Student: How can a small helical binder grip a site that mixes greasy side chains with charged ones? It has to shield the first kind from water without leaving the second unpaired. The target is a bacterial four helix bundle protein, and the binder has 65 residues.

Target sequence: MAKGEWGSPKDLKARTQELALRVIRLTRALPSSPEGWVLGKQVLRSGTAVGANYRSCQRGKSKADFIAKLAVAEEEADETCYWLELIIGAELLPRERVEPILREAMEITAILTAAGKTAKENREK

Starting binder: MSEEEEEDEKFKKEAEKLQKKLKELIKYFEENPDKFSEEEAEKLIRKIINLENRLEFIMGFLAMD

Co-folded model of the target and the binder:
């Protein structure tokens, strides 16, 4: 409720969905080459899976299930970062086109990692 | 205290830390409007949003039974 009063910050559900859409758009621009096809498929899968798993996390029926689903979402977000870094490093697209998407994926990963770290410390001990 | 109660307590403490940090950052930003370039303001706003997202997640976890 009150969260919209300060400029309507996007919630994580919306951010992960927007990330997926930006990844889809990015894959349309990759070169028609073996590396473009492979990296495009990989980043498309992982980049769209972040939001899907995050939504599954929020609909879990137990705290243990919630934490397990969170771990999957974090893994997909981190993997998305890796594919985007490869796209930049292999110069398949201009850095300035990919870097904003990578930055958002890194921020989402950090949020999910922080939450998972707290949960893992409790469960592993 | 059960394992679930220990997890809840740690998440409650994390939520309290985040709430305090958010209050301090927002107050600092609001009290110092001329201290930030446009880029610095954007970065601080993004930091605040990211912390709010973390807090929302924790509150969702704590709301589960």
């Amino acid at each position: 409720m009150a969260k919209g009063e300060w400029g309507s910050p996007k919630d994580l559900k919306a951010r992960t969905q927007e990330l997926a859409l930006r990844v889809i758009r990015l894959t349309r621009a990759l070169p028609s080459s073996p590396e473009g096809w492979v990296l495009g498929k990989q980043v498309l899968r992982s980049g769209t899976a972040v939001g899907a798993n995050y939504r599954s996390c929020q609909r879990g029926k137990s705290k243990a299930d919630f934490i397990a689903k969170l771990a999957v979402a974090e893994e997909e977000a981190d993997e998305t970062c890796y594919w985007l870094e490869l796209i930049i490093g292999a110069e398949l697209l201009p850095r300035e086109r990919v870097e904003p998407i990578l930055r958002e994926a890194m921020e989402i990963t950090a949020i999910l990692t922080a939450a998972g770290k707290t949960a893992k410390e409790n469960r592993e001990k | 205290m059960s394992e679930e109660e220990e997890e809840d307590e740690k998440f409650k403490k994390e939520a309290e830390k985040l709430q305090k940090k958010l209050k301090e950052l927002i107050k600092y930003f609001e009290e110092n409007p001329d201290k930030f370039s446009e880029e610095e303001a954007e970065k601080l706003i993004r930091k605040i949003i990211n912390l709010e997202n973390r807090l929302e997640f924790i509150m969702g976890f704590l709301a589960m039974d």

Tutor: It takes a match in both shape and chemistry. Every structure and outcome we discuss is computed, and none comes from a binding experiment.

Student: What does E7->R do, in the binder's first helix?

Tutor: The starting design has no reliable placement on the target, so E7 has no contacts to describe. The mutation is predicted to improve binding, making this variant the current lead. R7 lies against target K63, I67 and A119. Its long side chain may supply enough contact to offset the nearby positive charge of K63.

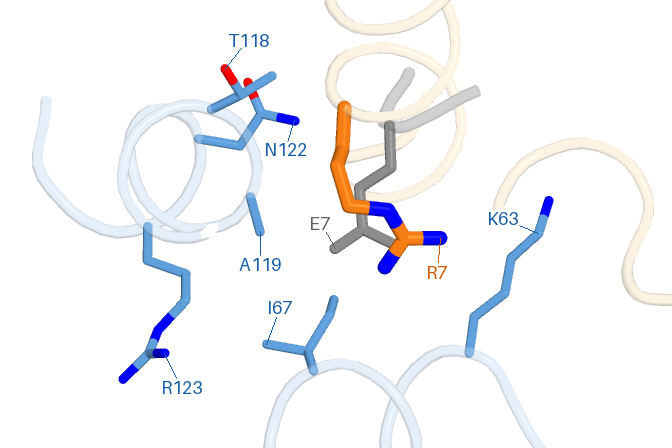
E7->R near target K63, I67 and A119, with the old side chain gray, the new one orange and target residues blue. Only one of the repeated predictions is pictured each time, with dashes for its possible hydrogen bonds; the text goes by what most predictions agree on, which may be fewer bonds.

Student: And K10->L/R54->S?

Tutor: Binder K10 forms a salt bridge with target E121 and touches N122, while R54, in the binder's second helix, meets target I111. The result is a large predicted loss, with no dependable bound arrangement. Losing either the charge pair or the contact with I111 could be responsible.

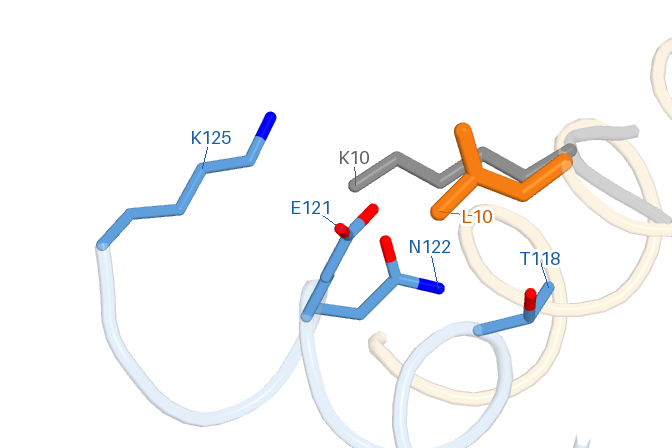
K10->L beside target T118, E121 and N122.

Student: What about R46->Q, in the second helix?

Tutor: Binder R46 makes salt bridges with target E104 and E107, though it also sits near the positive R15. Glutamine is predicted to impair binding severely, and the binder's placement becomes uncertain. A neutral amide cannot replace those salt bridges, which probably outweigh the repulsion.

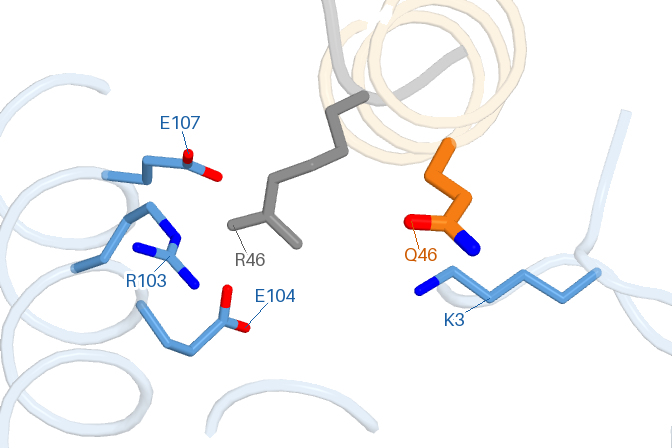
R46->Q with target R103, E104 and E107.

Student: How does K10->N/R54->E fare?

Tutor: Again, binder K10 starts out against target E121 and N122, and binder R54 against I111. This pair brings a predicted gain, and both mutations are kept. N10 hydrogen bonds to the backbone of target E121, while E54 only grazes I111 and A114. Binder F11 and E14 pick up target I67 and T118 respectively, and R7 lets go of K63. So neither old side chain is indispensable, although the credit cannot be divided between their replacements.

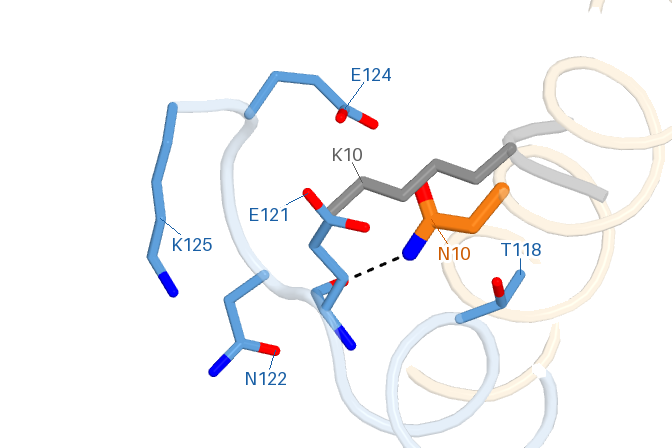
K10->N near target T118, E121 and N122.

Student: What happens with M64->I, in the binder's terminal loop?

Tutor: M64 rests against target S62, K63 and F66. Isoleucine is predicted to improve binding and joins the current lead. It keeps the same partners, while binder I48 gains contact with target W6 and binder F57 with L112. A less flexible hydrophobic side chain may seat this end more steadily.

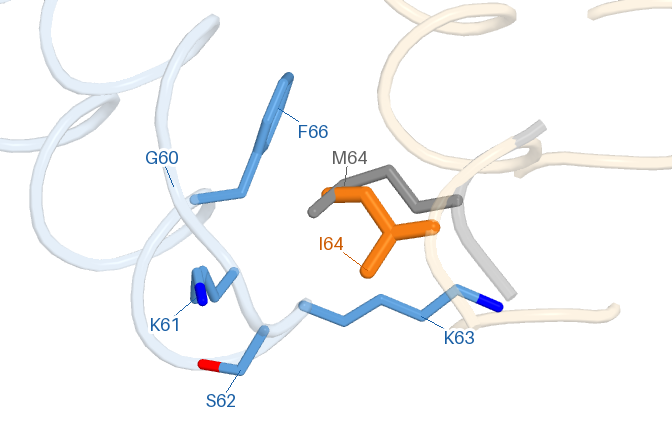
M64->I beside target S62, K63 and F66.

Student: And N50->H, in the second helix?

Tutor: Binder N50 hydrogen bonds to target R15 and E107 and leans on I111. A large predicted loss follows, leaving no trustworthy complex. Asparagine's amide can accept a hydrogen bond from arginine while donating one to glutamate, and the bulkier ring probably cannot reproduce that geometry.

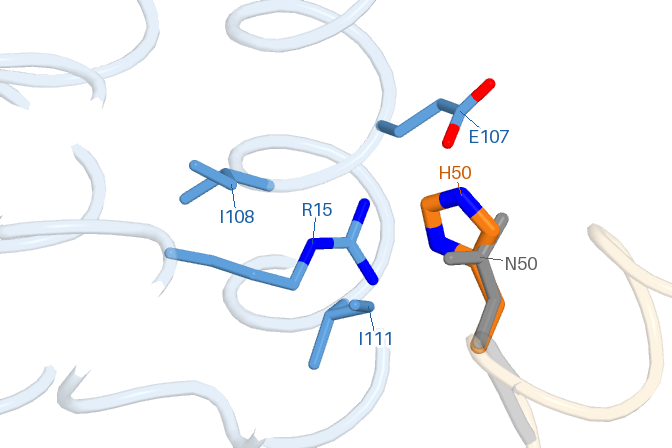
N50->H with target R15, E107 and I111.

Student: What of E54->Y/E56->N, further along that helix?

Tutor: Binder E54 brushes target I111 and A114, and binder E56 lies near the similarly charged D11. Together the mutations are predicted to impair binding greatly, and no clear docking remains. Tyrosine may crowd the interface, or asparagine may weaken the helix. Any relief of repulsion seems insufficient to compensate.

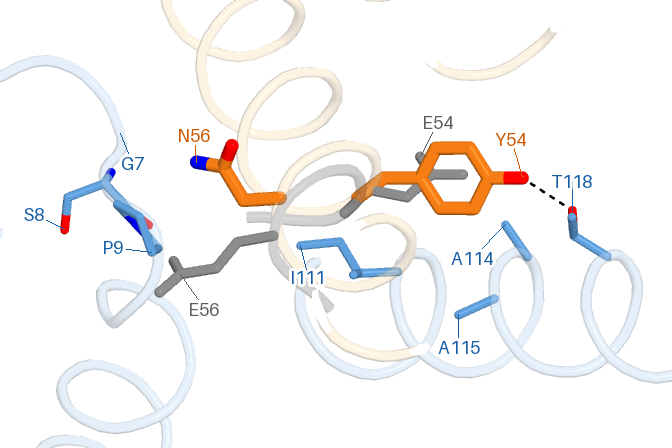
E54->Y/E56->N with target P9, I111, A114 and A115.

Student: What does I58->M do?

Tutor: I58, also in the binder's second helix, makes only glancing contact with target A115. The predicted loss is large, and the binder no longer has a well-defined position. So faint a contact does not explain this result.

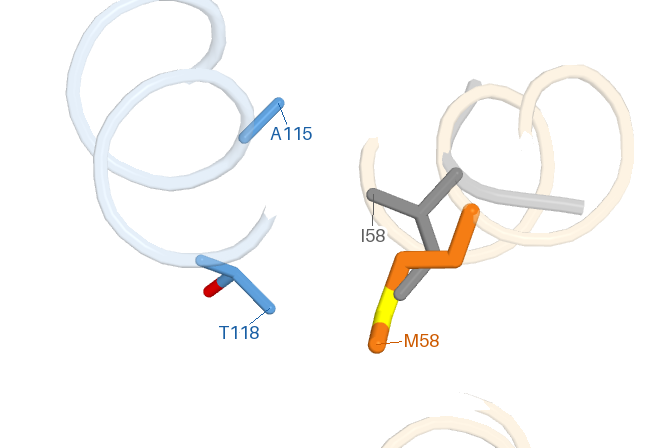
I58->M near target A115 and T118.

Student: How about I64->Q?

Tutor: Binder I64 sits against target S62, K63 and F66. Glutamine is predicted to impair binding sharply, with no convincing placement. Since both methionine and isoleucine support a docked binder, this position probably needs a nonpolar side chain beside F66.

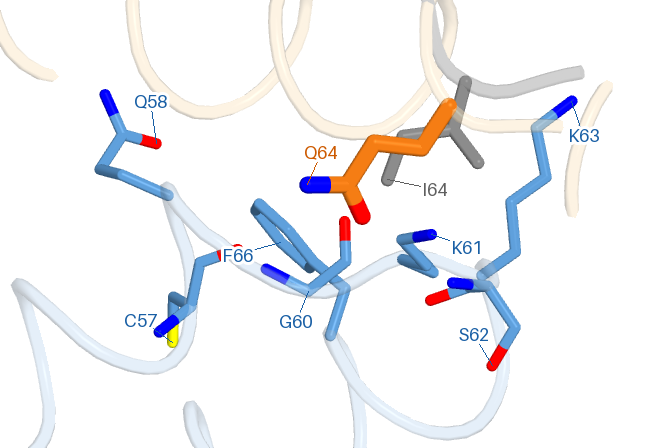
I64->Q beside target S62, K63 and F66.

Student: And I48->M?

Tutor: From the second helix, binder I48 touches target W6. Methionine gives a large predicted loss, and the bound arrangement is unresolved. Both residues are hydrophobic, so isoleucine's branched shape may be what counts, either against the tryptophan or within the binder.

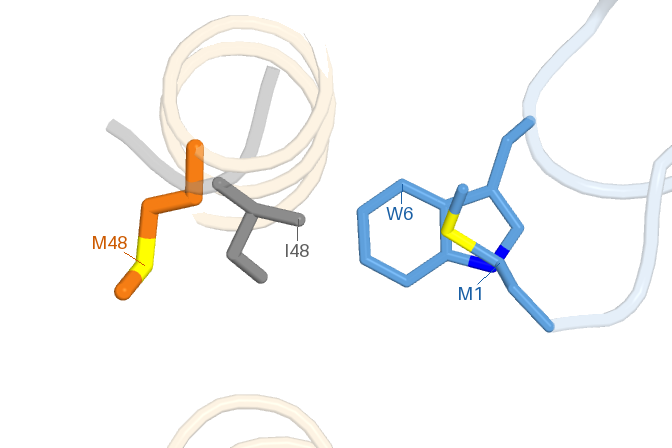
I48->M with target M1 and W6.

Student: What follows from F61->Y, near the end of the second helix?

Tutor: Binder F61 covers target K63, F66 and I67. Tyrosine yields a predicted gain and is carried forward. Its ring keeps those neighbours, while binder E4 gains target K63 and binder I48 loses W6. The hydroxyl might suit a partly exposed edge, but no new hydrogen bond accounts for the gain.

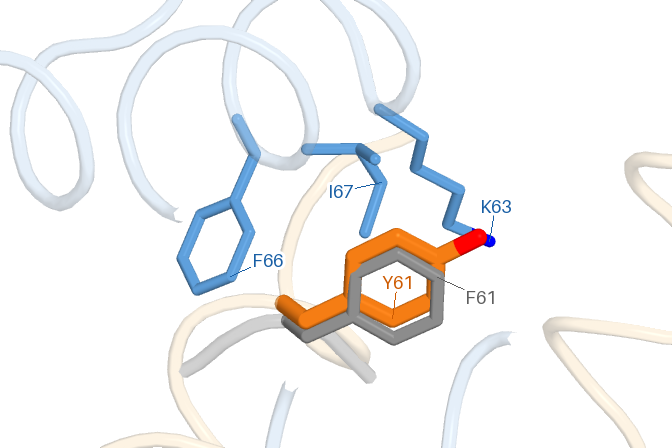
F61->Y against target K63, F66 and I67.

Student: What about E52->Q, on the same helix?

Tutor: Binder E52 just skims target W6. Predicted binding is essentially unchanged, so the current lead keeps glutamate. Q52 lightly touches target W6 and P9, and binder I48 regains W6. Charge seems to matter little at this peripheral position.

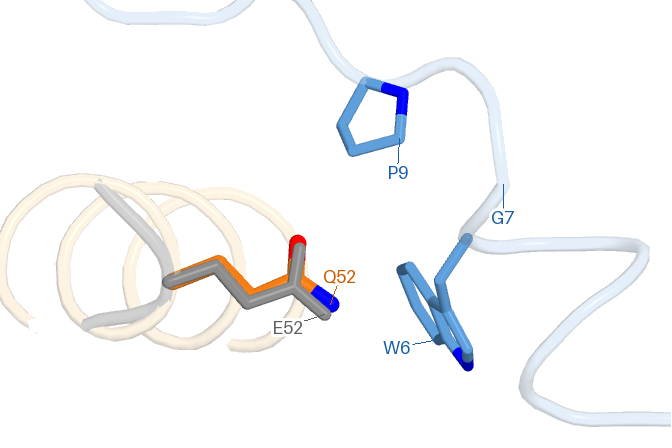
E52->Q near target W6, G7 and P9.

Student: And F57->I?

Tutor: In the second helix, binder F57 contacts target Y54, C57, F66, L70, L112 and A115. The mutation is predicted to improve binding and enters the current lead. I57 retains target Y54, F66, L70 and A115, trading the others for L12. Binder N53, E54 and E56 now settle against target I111, A114 and D11 respectively, although binder N10 loses a hydrogen bond to the T118 backbone. The smaller side chain may let the helix sit closer.

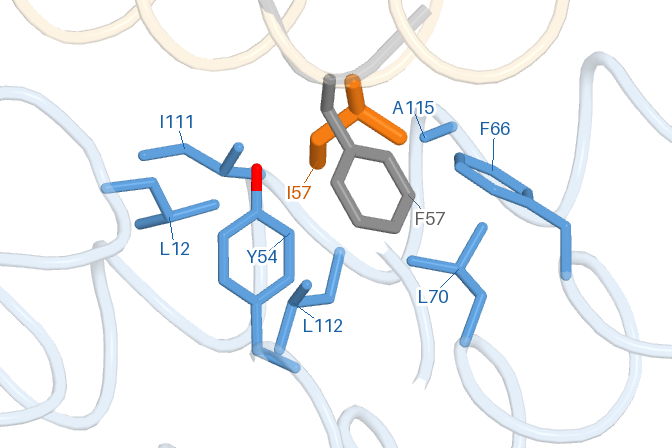
F57->I among target L12, Y54, F66, L70 and A115.

Student: What does F11->V/I49->V do, with one mutation in each helix?

Tutor: Binder F11 spans target I67, T118 and A119, and binder I49 meets P9. This variant shows a predicted loss, though it still docks. V11 reaches only T118, whereas V49 keeps P9. Binder R7 loses target I67 and A119, and E56 loses D11, despite new contacts from binder E52, E54 and I58. Removing the ring looks the likelier cause, but neither mutation is seen alone.

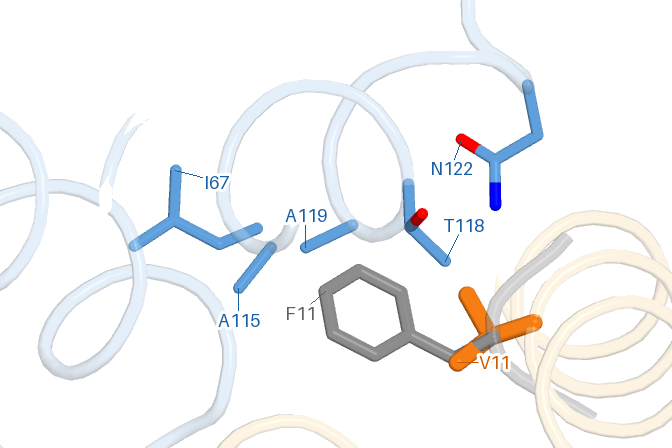
F11->V with target I67, T118 and A119.

Student: How does K13->E fare, in the first helix?

Tutor: Binder K13 has no persistent partner on the target. Binding is predicted to stay about level, and the mutation is not kept. E13 forms a salt bridge with target R123, and binder E6 gains N122 and the R123 backbone, while binder E56 slips off D11. An exposed salt bridge may earn little because water already stabilizes both charges.

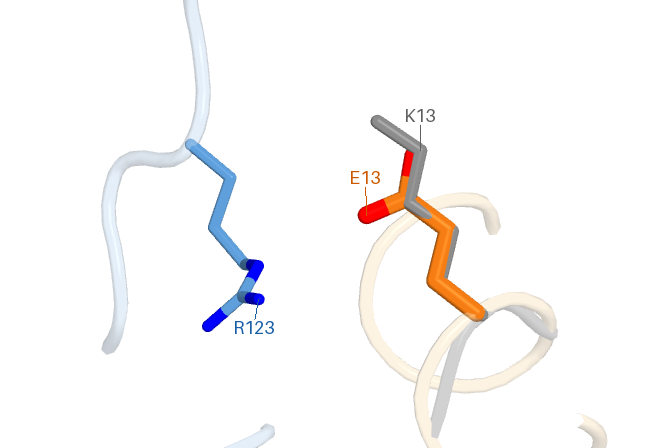
K13->E beside target R123.

Student: And L18->I, on that same helix?

Tutor: Binder L18 makes no lasting contact with the target. There is no appreciable predicted change, so leucine stays. I18 is likewise off the interface, which may explain the tolerance, even though binder I45 loses target W6 and E54 loses A114.

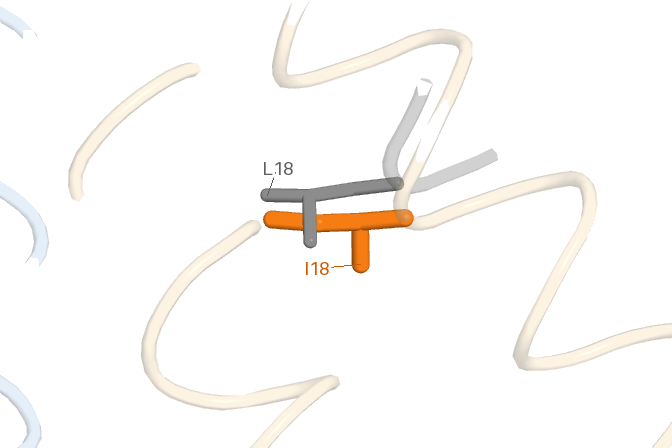
L18->I, with no target residue close enough to be drawn.

Student: What about E14->R/I26->K, both in the first helix?

Tutor: Binder E14 touches target T118, and binder I26 touches W6. The pair is predicted to improve binding, and both pass into the current lead. Each new residue keeps its predecessor's partner. Binder N10 regains its hydrogen bond to the target T118 backbone and nestles against E121, while binder E56 loses its packing with D11. Lysine may suit the tryptophan ring, or arginine may help position N10, but their contributions cannot be separated.

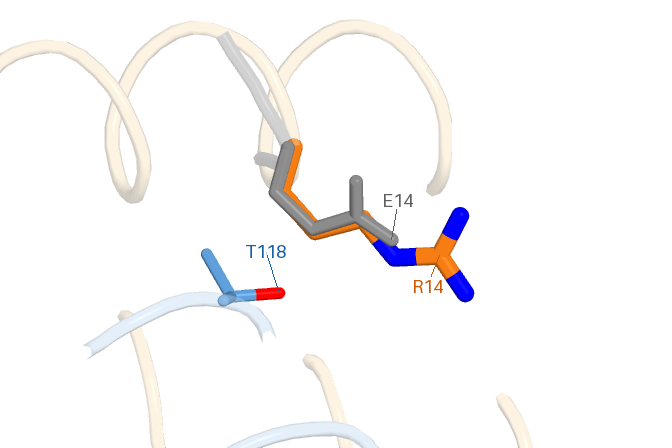
E14->R next to target T118.

Student: What does E54->D do?

Tutor: Binder E54 lies against target A114. Aspartate causes a large predicted loss, with no reliable docking. The charge is the same, so its shorter reach or weaker tendency to form a helix is the probable cause.

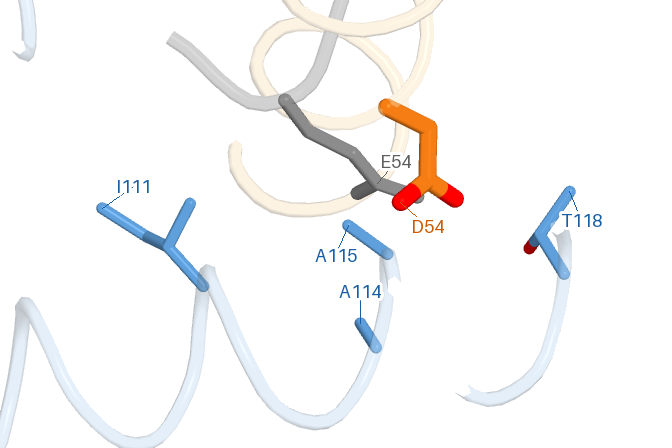
E54->D near target I111, A114, A115 and T118.

Student: Which design comes out best overall?

Tutor: The one carrying E7->R/K10->N/E14->R/I26->K/R54->E/F57->I/F61->Y/M64->I. It shows a large predicted gain over the start, and its interface is modelled with confidence.

Final binder: MSEEEERDENFKKRAEKLQKKLKELKKYFEENPDKFSEEEAEKLIRKIINLENELEIIMGYLAID

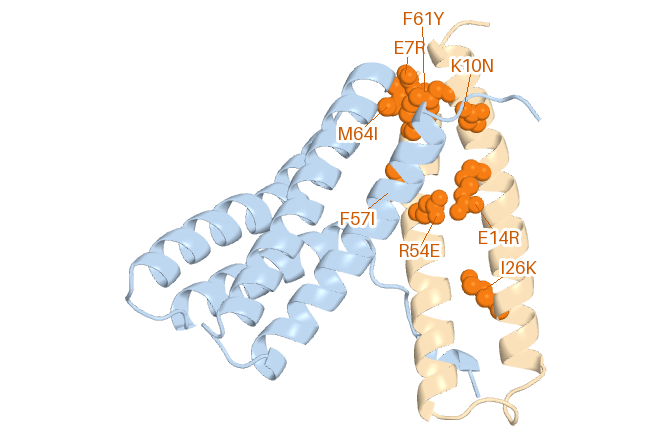
The whole final complex, with the target pale blue, the binder pale orange and side chains that differ from the start as orange spheres.

Student: So what does this target want from a binder?

Tutor: The predictions favor a hydrophobic centre with carefully matched shapes. Binder I57 sits among target L12, Y54, F66, L70 and A115, with an aromatic Y61 and a nonpolar I64 around target K63 and F66. From the first helix, a long R7 and an aromatic F11 cover target I67 and A119. Binder K26, F29, I45 and I48 gather around target W6.

Around that centre, they favor specific polar partners: a positive binder R46 for target E104 and E107, a compact amide at binder 50 for target R15 and E107, and binder N10 for the backbone of target T118 and E121. Binder positions 13, 18 and 52 tolerate the substitutions seen here.

In the binder, the predictions argue against neutralizing R46, putting histidine at 50, making 64 polar, shortening E54 to aspartate and, less certainly, shrinking F11. They also disfavor methionine in place of I48 or I58, so even a similar side chain at a position with little target contact can carry a large predicted cost.